The target is an anti-sigma factor antagonist from Amycolatopsis, or possibly one domain of that protein. Its site is a largely helical surface, with a nonpolar patch bordered by polar and charged side chains.

Target sequence: MDDATRAGSPLLRISHRCVGTTHVIEVAGEVDAATAPELGRAAGPEFVDPAVAGLVVDLTGVGFIDSAGLTMLARLHSRTRERGAAFTVVAATHAVKRALRITGLDELFTVASELDGDLRPE

The starting design is a 70-residue minibinder: MSERERRAILLRLIALKEELEGIDKRLAEEVNRLLNRAIELFDDDEKWEQNQPKIEKQIERIEKLAKEAQ

The target's L70, I102, T103 and L105 form the patch. S67, T71, R75 and S78 lie along one side, and R98, R101, D106 and E107 along another. The binder meets this surface with its first two helices and the loop after them. Every structure and binding outcome described here is a computational prediction, not a measurement. Each variant makes one substitution in the running best, initially the starting design.

## Variant 1: R7Y

R7, in the binder's first helix, forms salt bridges with the target's D106 and E107, hydrogen-bonds to the R101 backbone and rests against I102. For binding to the target, R7Y is predicted to be detrimental. The variant has no reliable pose, so its contacts are unknown. Tyrosine cannot form the salt bridges, which may account for the loss.

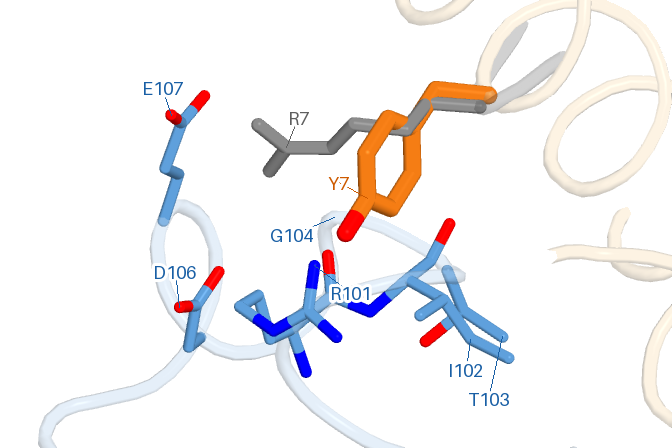
R7Y laid onto the earlier design's pose near the target's R101, I102, D106 and E107, with the old side chain gray, the new one orange and target residues blue. Each close-up shows one of several predicted models, with close polar atoms joined by dashes; the discussion ignores those that don't recur across predictions.

## Variant 2: R7W

Tryptophan now replaces the same arginine, the partner of the target's D106 and E107. The binder bearing R7W is expected to stick about as well as the running best. It takes a different pose, however, with W7 against the target's S67, L70, T71, T103 and L105. Burying the large ring may compensate for the lost salt bridges. R7 stays.

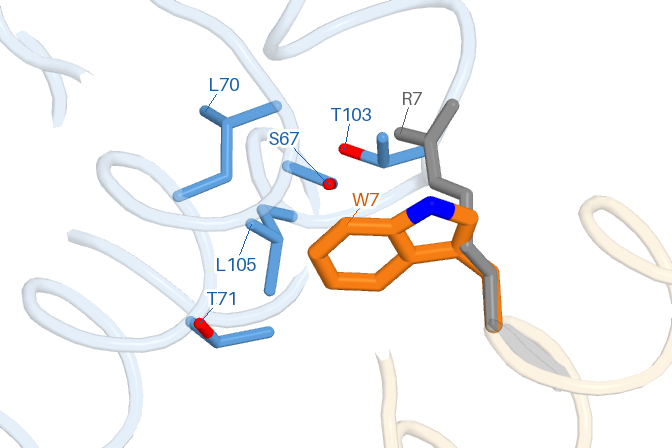
R7W with the old binder laid onto the new pose, beside the target's S67, L70, T71, T103 and L105.

## Variant 3: K17E

The binder's K17, further along the first helix, touches and hydrogen-bonds to the target's T71. With K17E, predicted binding is roughly flat. Glutamate keeps both interactions, suggesting that the sign of the charge matters little here. The substitution is not kept.

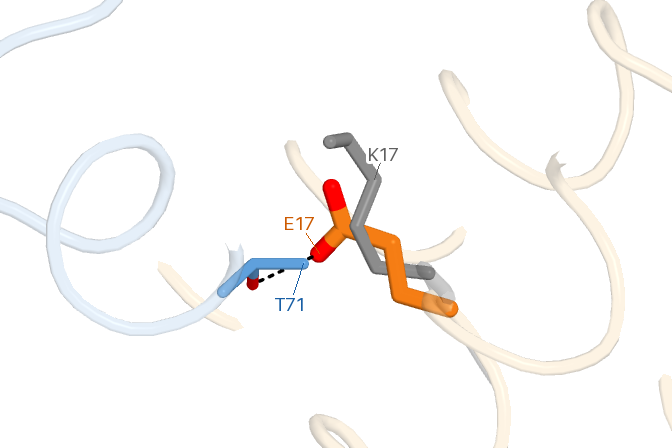
K17E beside the target's T71.

## Variant 4: L10I

L10, in the binder's first helix, lies against the target's I102 and T103. Benchmarked against the running best, the L10I variant ranks lower for predicted binding, and no dependable pose emerges. Isoleucine is similarly nonpolar but branches closer to the backbone, so it may fit this spot, or the helix, less well.

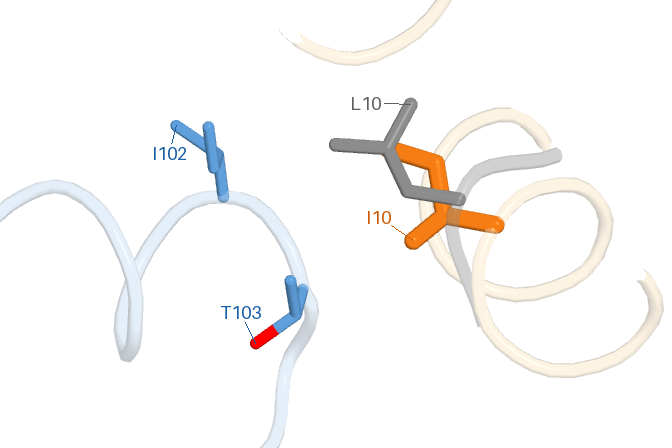
L10I beside the target's I102 and T103.

## Variant 5: K17Q

Glutamine takes the place of the binder's K17, which hydrogen-bonds to the target's T71. Owing to K17Q, the modelled complex strengthens greatly, and this becomes the running best. Q17 touches T71 without the hydrogen bond. The binder's N32 and N36 settle against the target's S67, although N32 loses a hydrogen bond there and E18 stops leaning on the target's R75. These shifts do not clearly explain so large a gain. Since glutamate brought none, this partly covered position may favor an uncharged side chain.

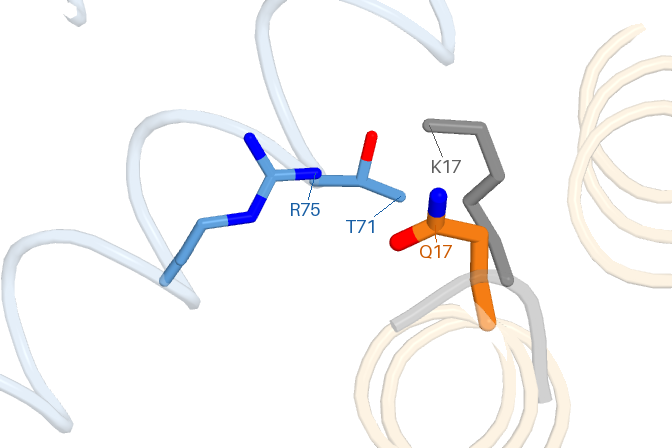
K17Q near the target's T71 and R75.

## Variant 6: R7D

Aspartate replaces the binder's R7, which still pairs with the target's D106 and E107. For predicted binding, R7D is strongly detrimental, leaving no trustworthy pose. In the existing arrangement it would put a negative charge near two others, probably turning attraction into repulsion, without tryptophan's bulk to support another pose.

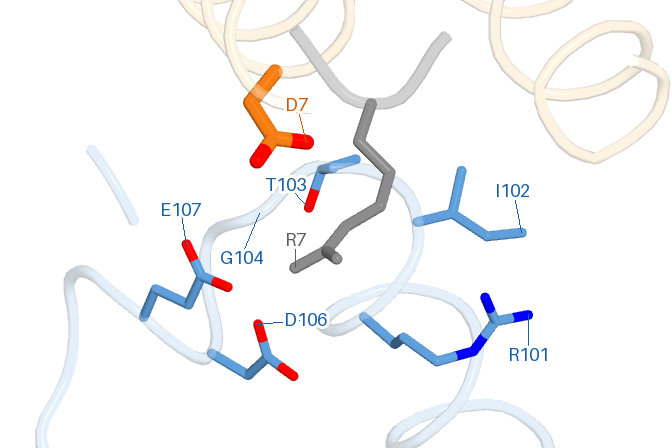
R7D near the target's R101, I102, D106 and E107.

## Variant 7: D43Q

D43, in the loop after the binder's second helix, forms a salt bridge with the target's R98. The binder bearing D43Q is predicted to stick far worse than the running best, and its placement is uncertain. A plausible reason is that glutamine gives up the charge pairing and supplies nothing in its place.

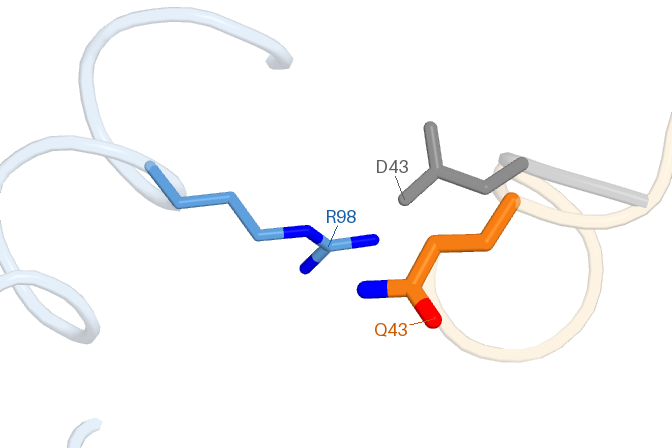
D43Q laid onto the earlier design's pose, beside the target's R98.

## Variant 8: I39M

I39, in the binder's second helix, contacts the target's I102. With I39M, predicted binding goes up, and the substitution joins K17Q in the running best. M39 keeps the I102 contact and also reaches L70, while its backbone hydrogen-bonds to R98. The longer, flexible side chain probably fills the nonpolar patch better, even though the binder's R7 loses its hydrogen bond to the target's R101 backbone.

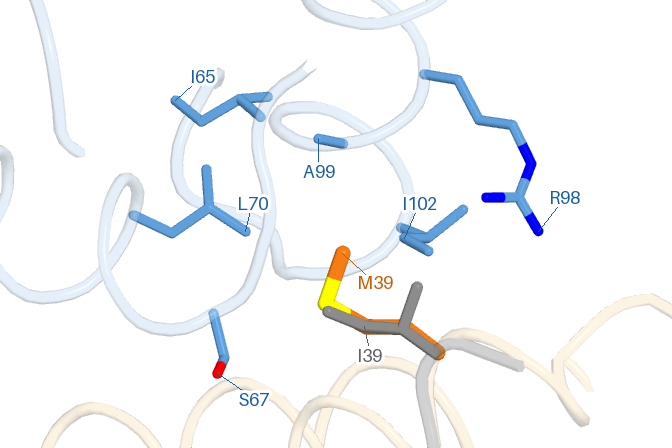
I39M among the target's I65, S67, L70, R98, A99 and I102.

## Variant 9: M39D

The binder's new M39, resting on the target's L70 and I102, is changed to aspartate. Benchmarked against the running best, M39D ranks far lower for predicted binding and yields no credible pose. A short, charged side chain would likely lose the nonpolar contacts and be costly to shield from water.

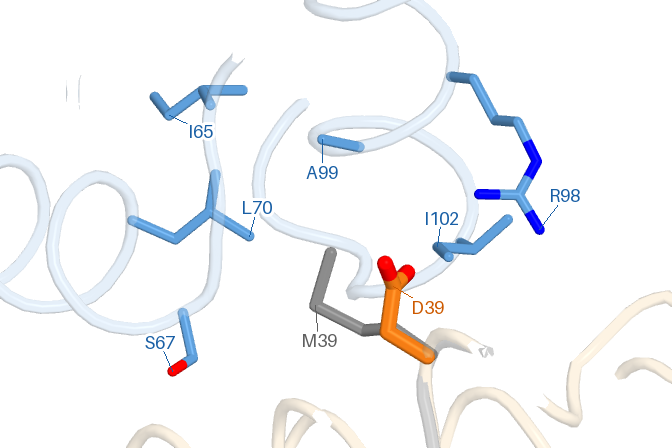
M39D laid onto the earlier design's pose, near the target's L70, R98 and I102.

## Variant 10: D43Y

Tyrosine replaces the binder's D43, the salt-bridge partner of the target's R98. With D43Y, the complex is predicted to hold about as before. Y43 lies against the target's I102, while the binder's R7 regains its bond to the R101 backbone and touches T103 and G104. The salt bridge thus appears replaceable if other contacts make up for it, as glutamine presumably could not. D43 is retained.

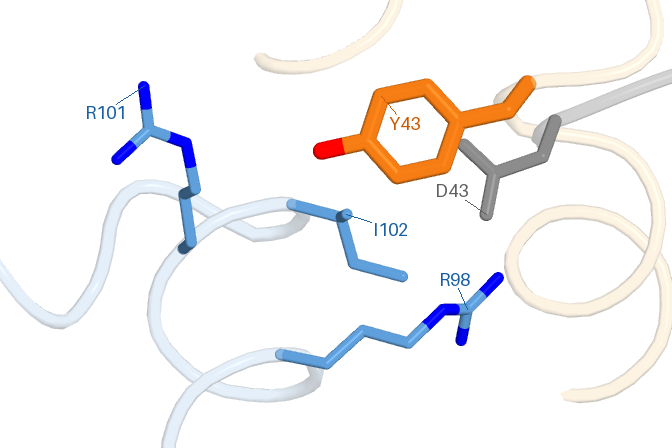
D43Y near the target's R98, R101 and I102.

## Variant 11: N32Q

N32, in the binder's second helix, sits against the target's S67, bonds to it through its own backbone and also hydrogen-bonds to T71. For binding to the target, N32Q is computed to be detrimental. Q32 keeps only the backbone bond, and the binder's N36 and E21 ease away from the target's S67 and R75, respectively. New polar contacts from the binder's R7 and Q17 apparently do not compensate. The extra methylene may be too much for the close fit around S67.

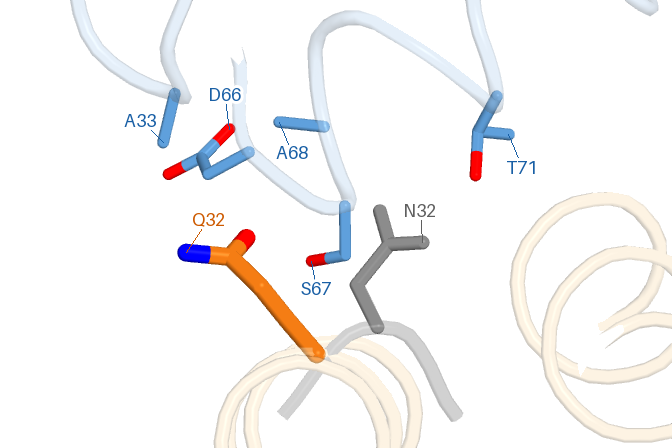
N32Q near the target's D66, S67, A68 and T71.

## Variant 12: M39E

Glutamate replaces the binder's M39, which covers the target's L70 and I102. The binder bearing M39E is expected to stick far worse than the running best, and cannot be placed with confidence. Glutamate is closer to methionine in length than aspartate is, so the charge is the likelier problem in both cases.

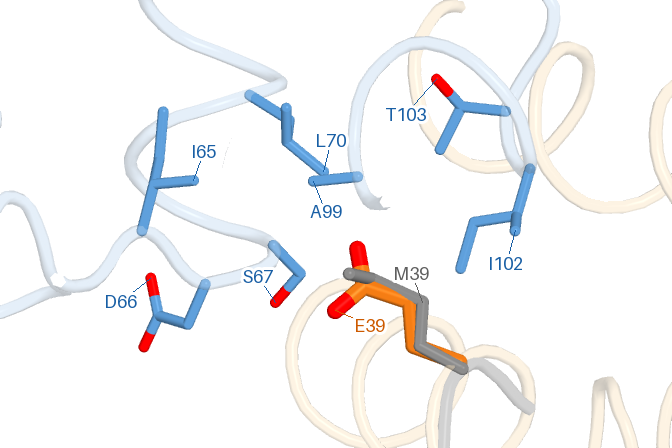
M39E near the target's L70, A99, I102 and T103.

## Variant 13: E21A

The binder's E21, in the first helix, lies against the target's R75 and forms a salt bridge with it. With E21A, predicted binding is essentially flat. Alanine only grazes R75, and the binder's R7 recovers its bond to the target's R101 backbone. The salt bridge may be worth little because water competes for it at the edge of the site. E21 stays.

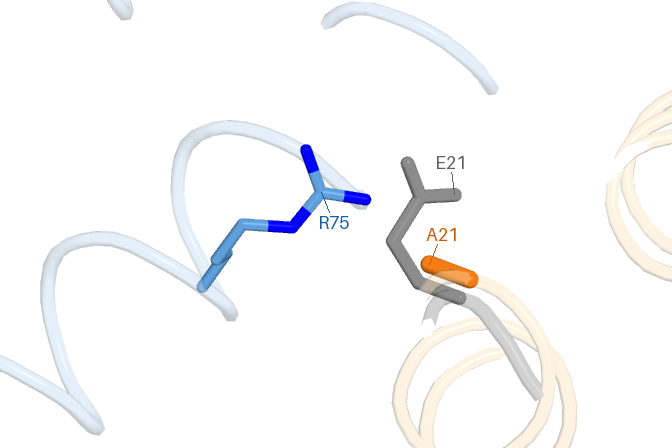
E21A beside the target's R75.

## Variant 14: F42L

F42, at the end of the binder's second helix, rests on the target's I102. Benchmarked against the running best, F42L ranks far lower for predicted binding, with no reliable pose. Nonpolar character alone seems insufficient. The broad ring may be needed to cover I102 or to brace the binder's own fold.

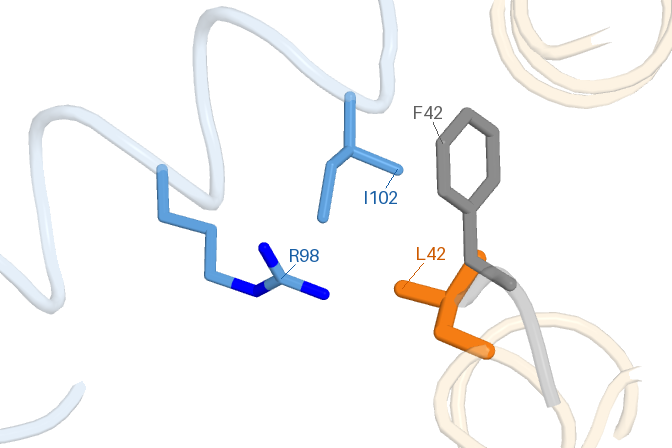
F42L near the target's R98 and I102.

## Variant 15: L35F

The binder's L35, in the second helix, touches the target's S67. Owing to L35F, the modelled complex weakens sharply. F35 reaches more of the target, meeting D66, S67, L70 and T103, and the binder's first helix makes some new contacts. However, the binder's I14, E18 and E21 lose contacts with the target's L105, S78 and R75, respectively. The ring may act as a wedge, gaining local contact while disturbing the wider fit.

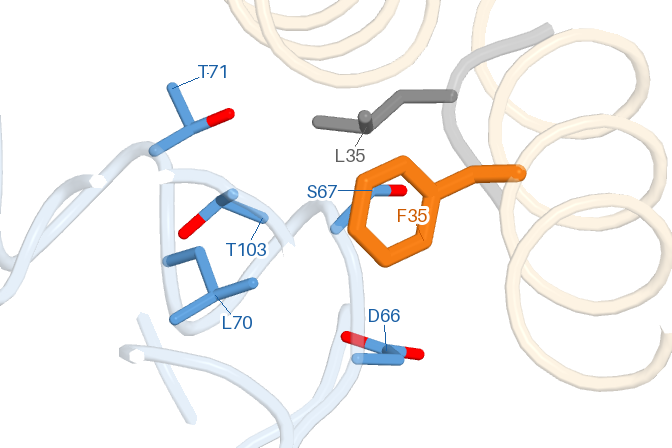
L35F among the target's D66, S67, L70, T71 and T103.

## Variant 16: E3F

E3, near the start of the binder's first helix, forms a salt bridge with the target's R101. For binding to the target, E3F is predicted to be beneficial, and it is carried forward. F3 lies against R101 instead. An aromatic ring can cover arginine's aliphatic stem or interact with its positive charge, which may be worth more than an exposed salt bridge.

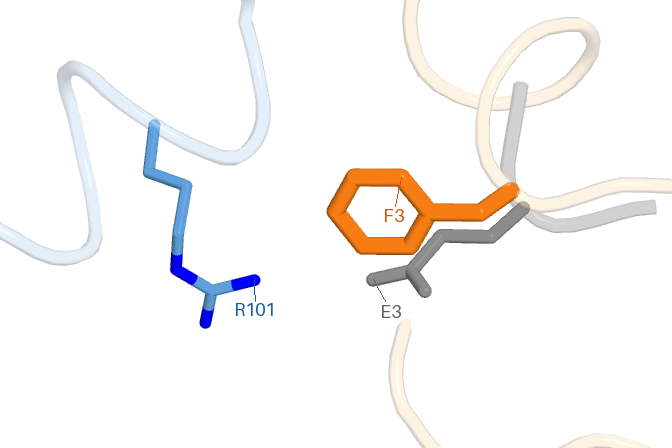
E3F beside the target's R101.

## The resulting design

The best design overall carries E3F+K17Q+I39M. It has a confidently modelled interface and is predicted to bind far better than the starting design.

Final sequence: MSFRERRAILLRLIALQEELEGIDKRLAEEVNRLLNRAMELFDDDEKWEQNQPKIEKQIERIEKLAKEAQ

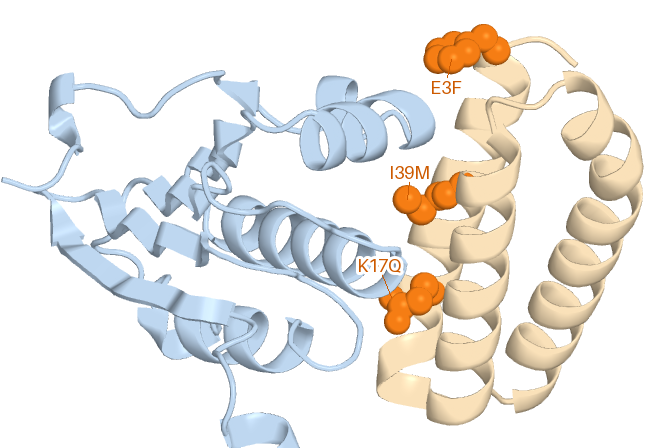
The whole final complex, with the target pale blue, the binder pale orange and the side chains that differ from the start as orange spheres.

## What this target wants

The predictions favor well-fitted nonpolar side chains over the target's L70, I102, T103 and L105. On the binder, that means leucine at 10, methionine at 39 and phenylalanine at 42, supported by I14, which was not varied. Shape matters, since isoleucine at 10 and leucine at 42 both lower predicted binding, and acidic residues at 39 lower it sharply.

Around the target's S67 and T71, the models favor the binder's N32 and L35 over the larger replacements tried, and neutral glutamine at 17 over lysine or glutamate. The untested N36 adds hydrogen bonds to S67.

At the charged border, the predictions favor keeping the binder's R7 opposite the target's D106 and E107, and avoiding aspartate or tyrosine there. Tryptophan matches arginine only in a different pose. Binder position 43 does best with aspartate for the target's R98 or tyrosine for I102, and glutamine is best avoided. Not every salt bridge appears necessary: the binder's E21 can be given up at little predicted cost, and the target's R101 favors phenylalanine over glutamate at binder position 3.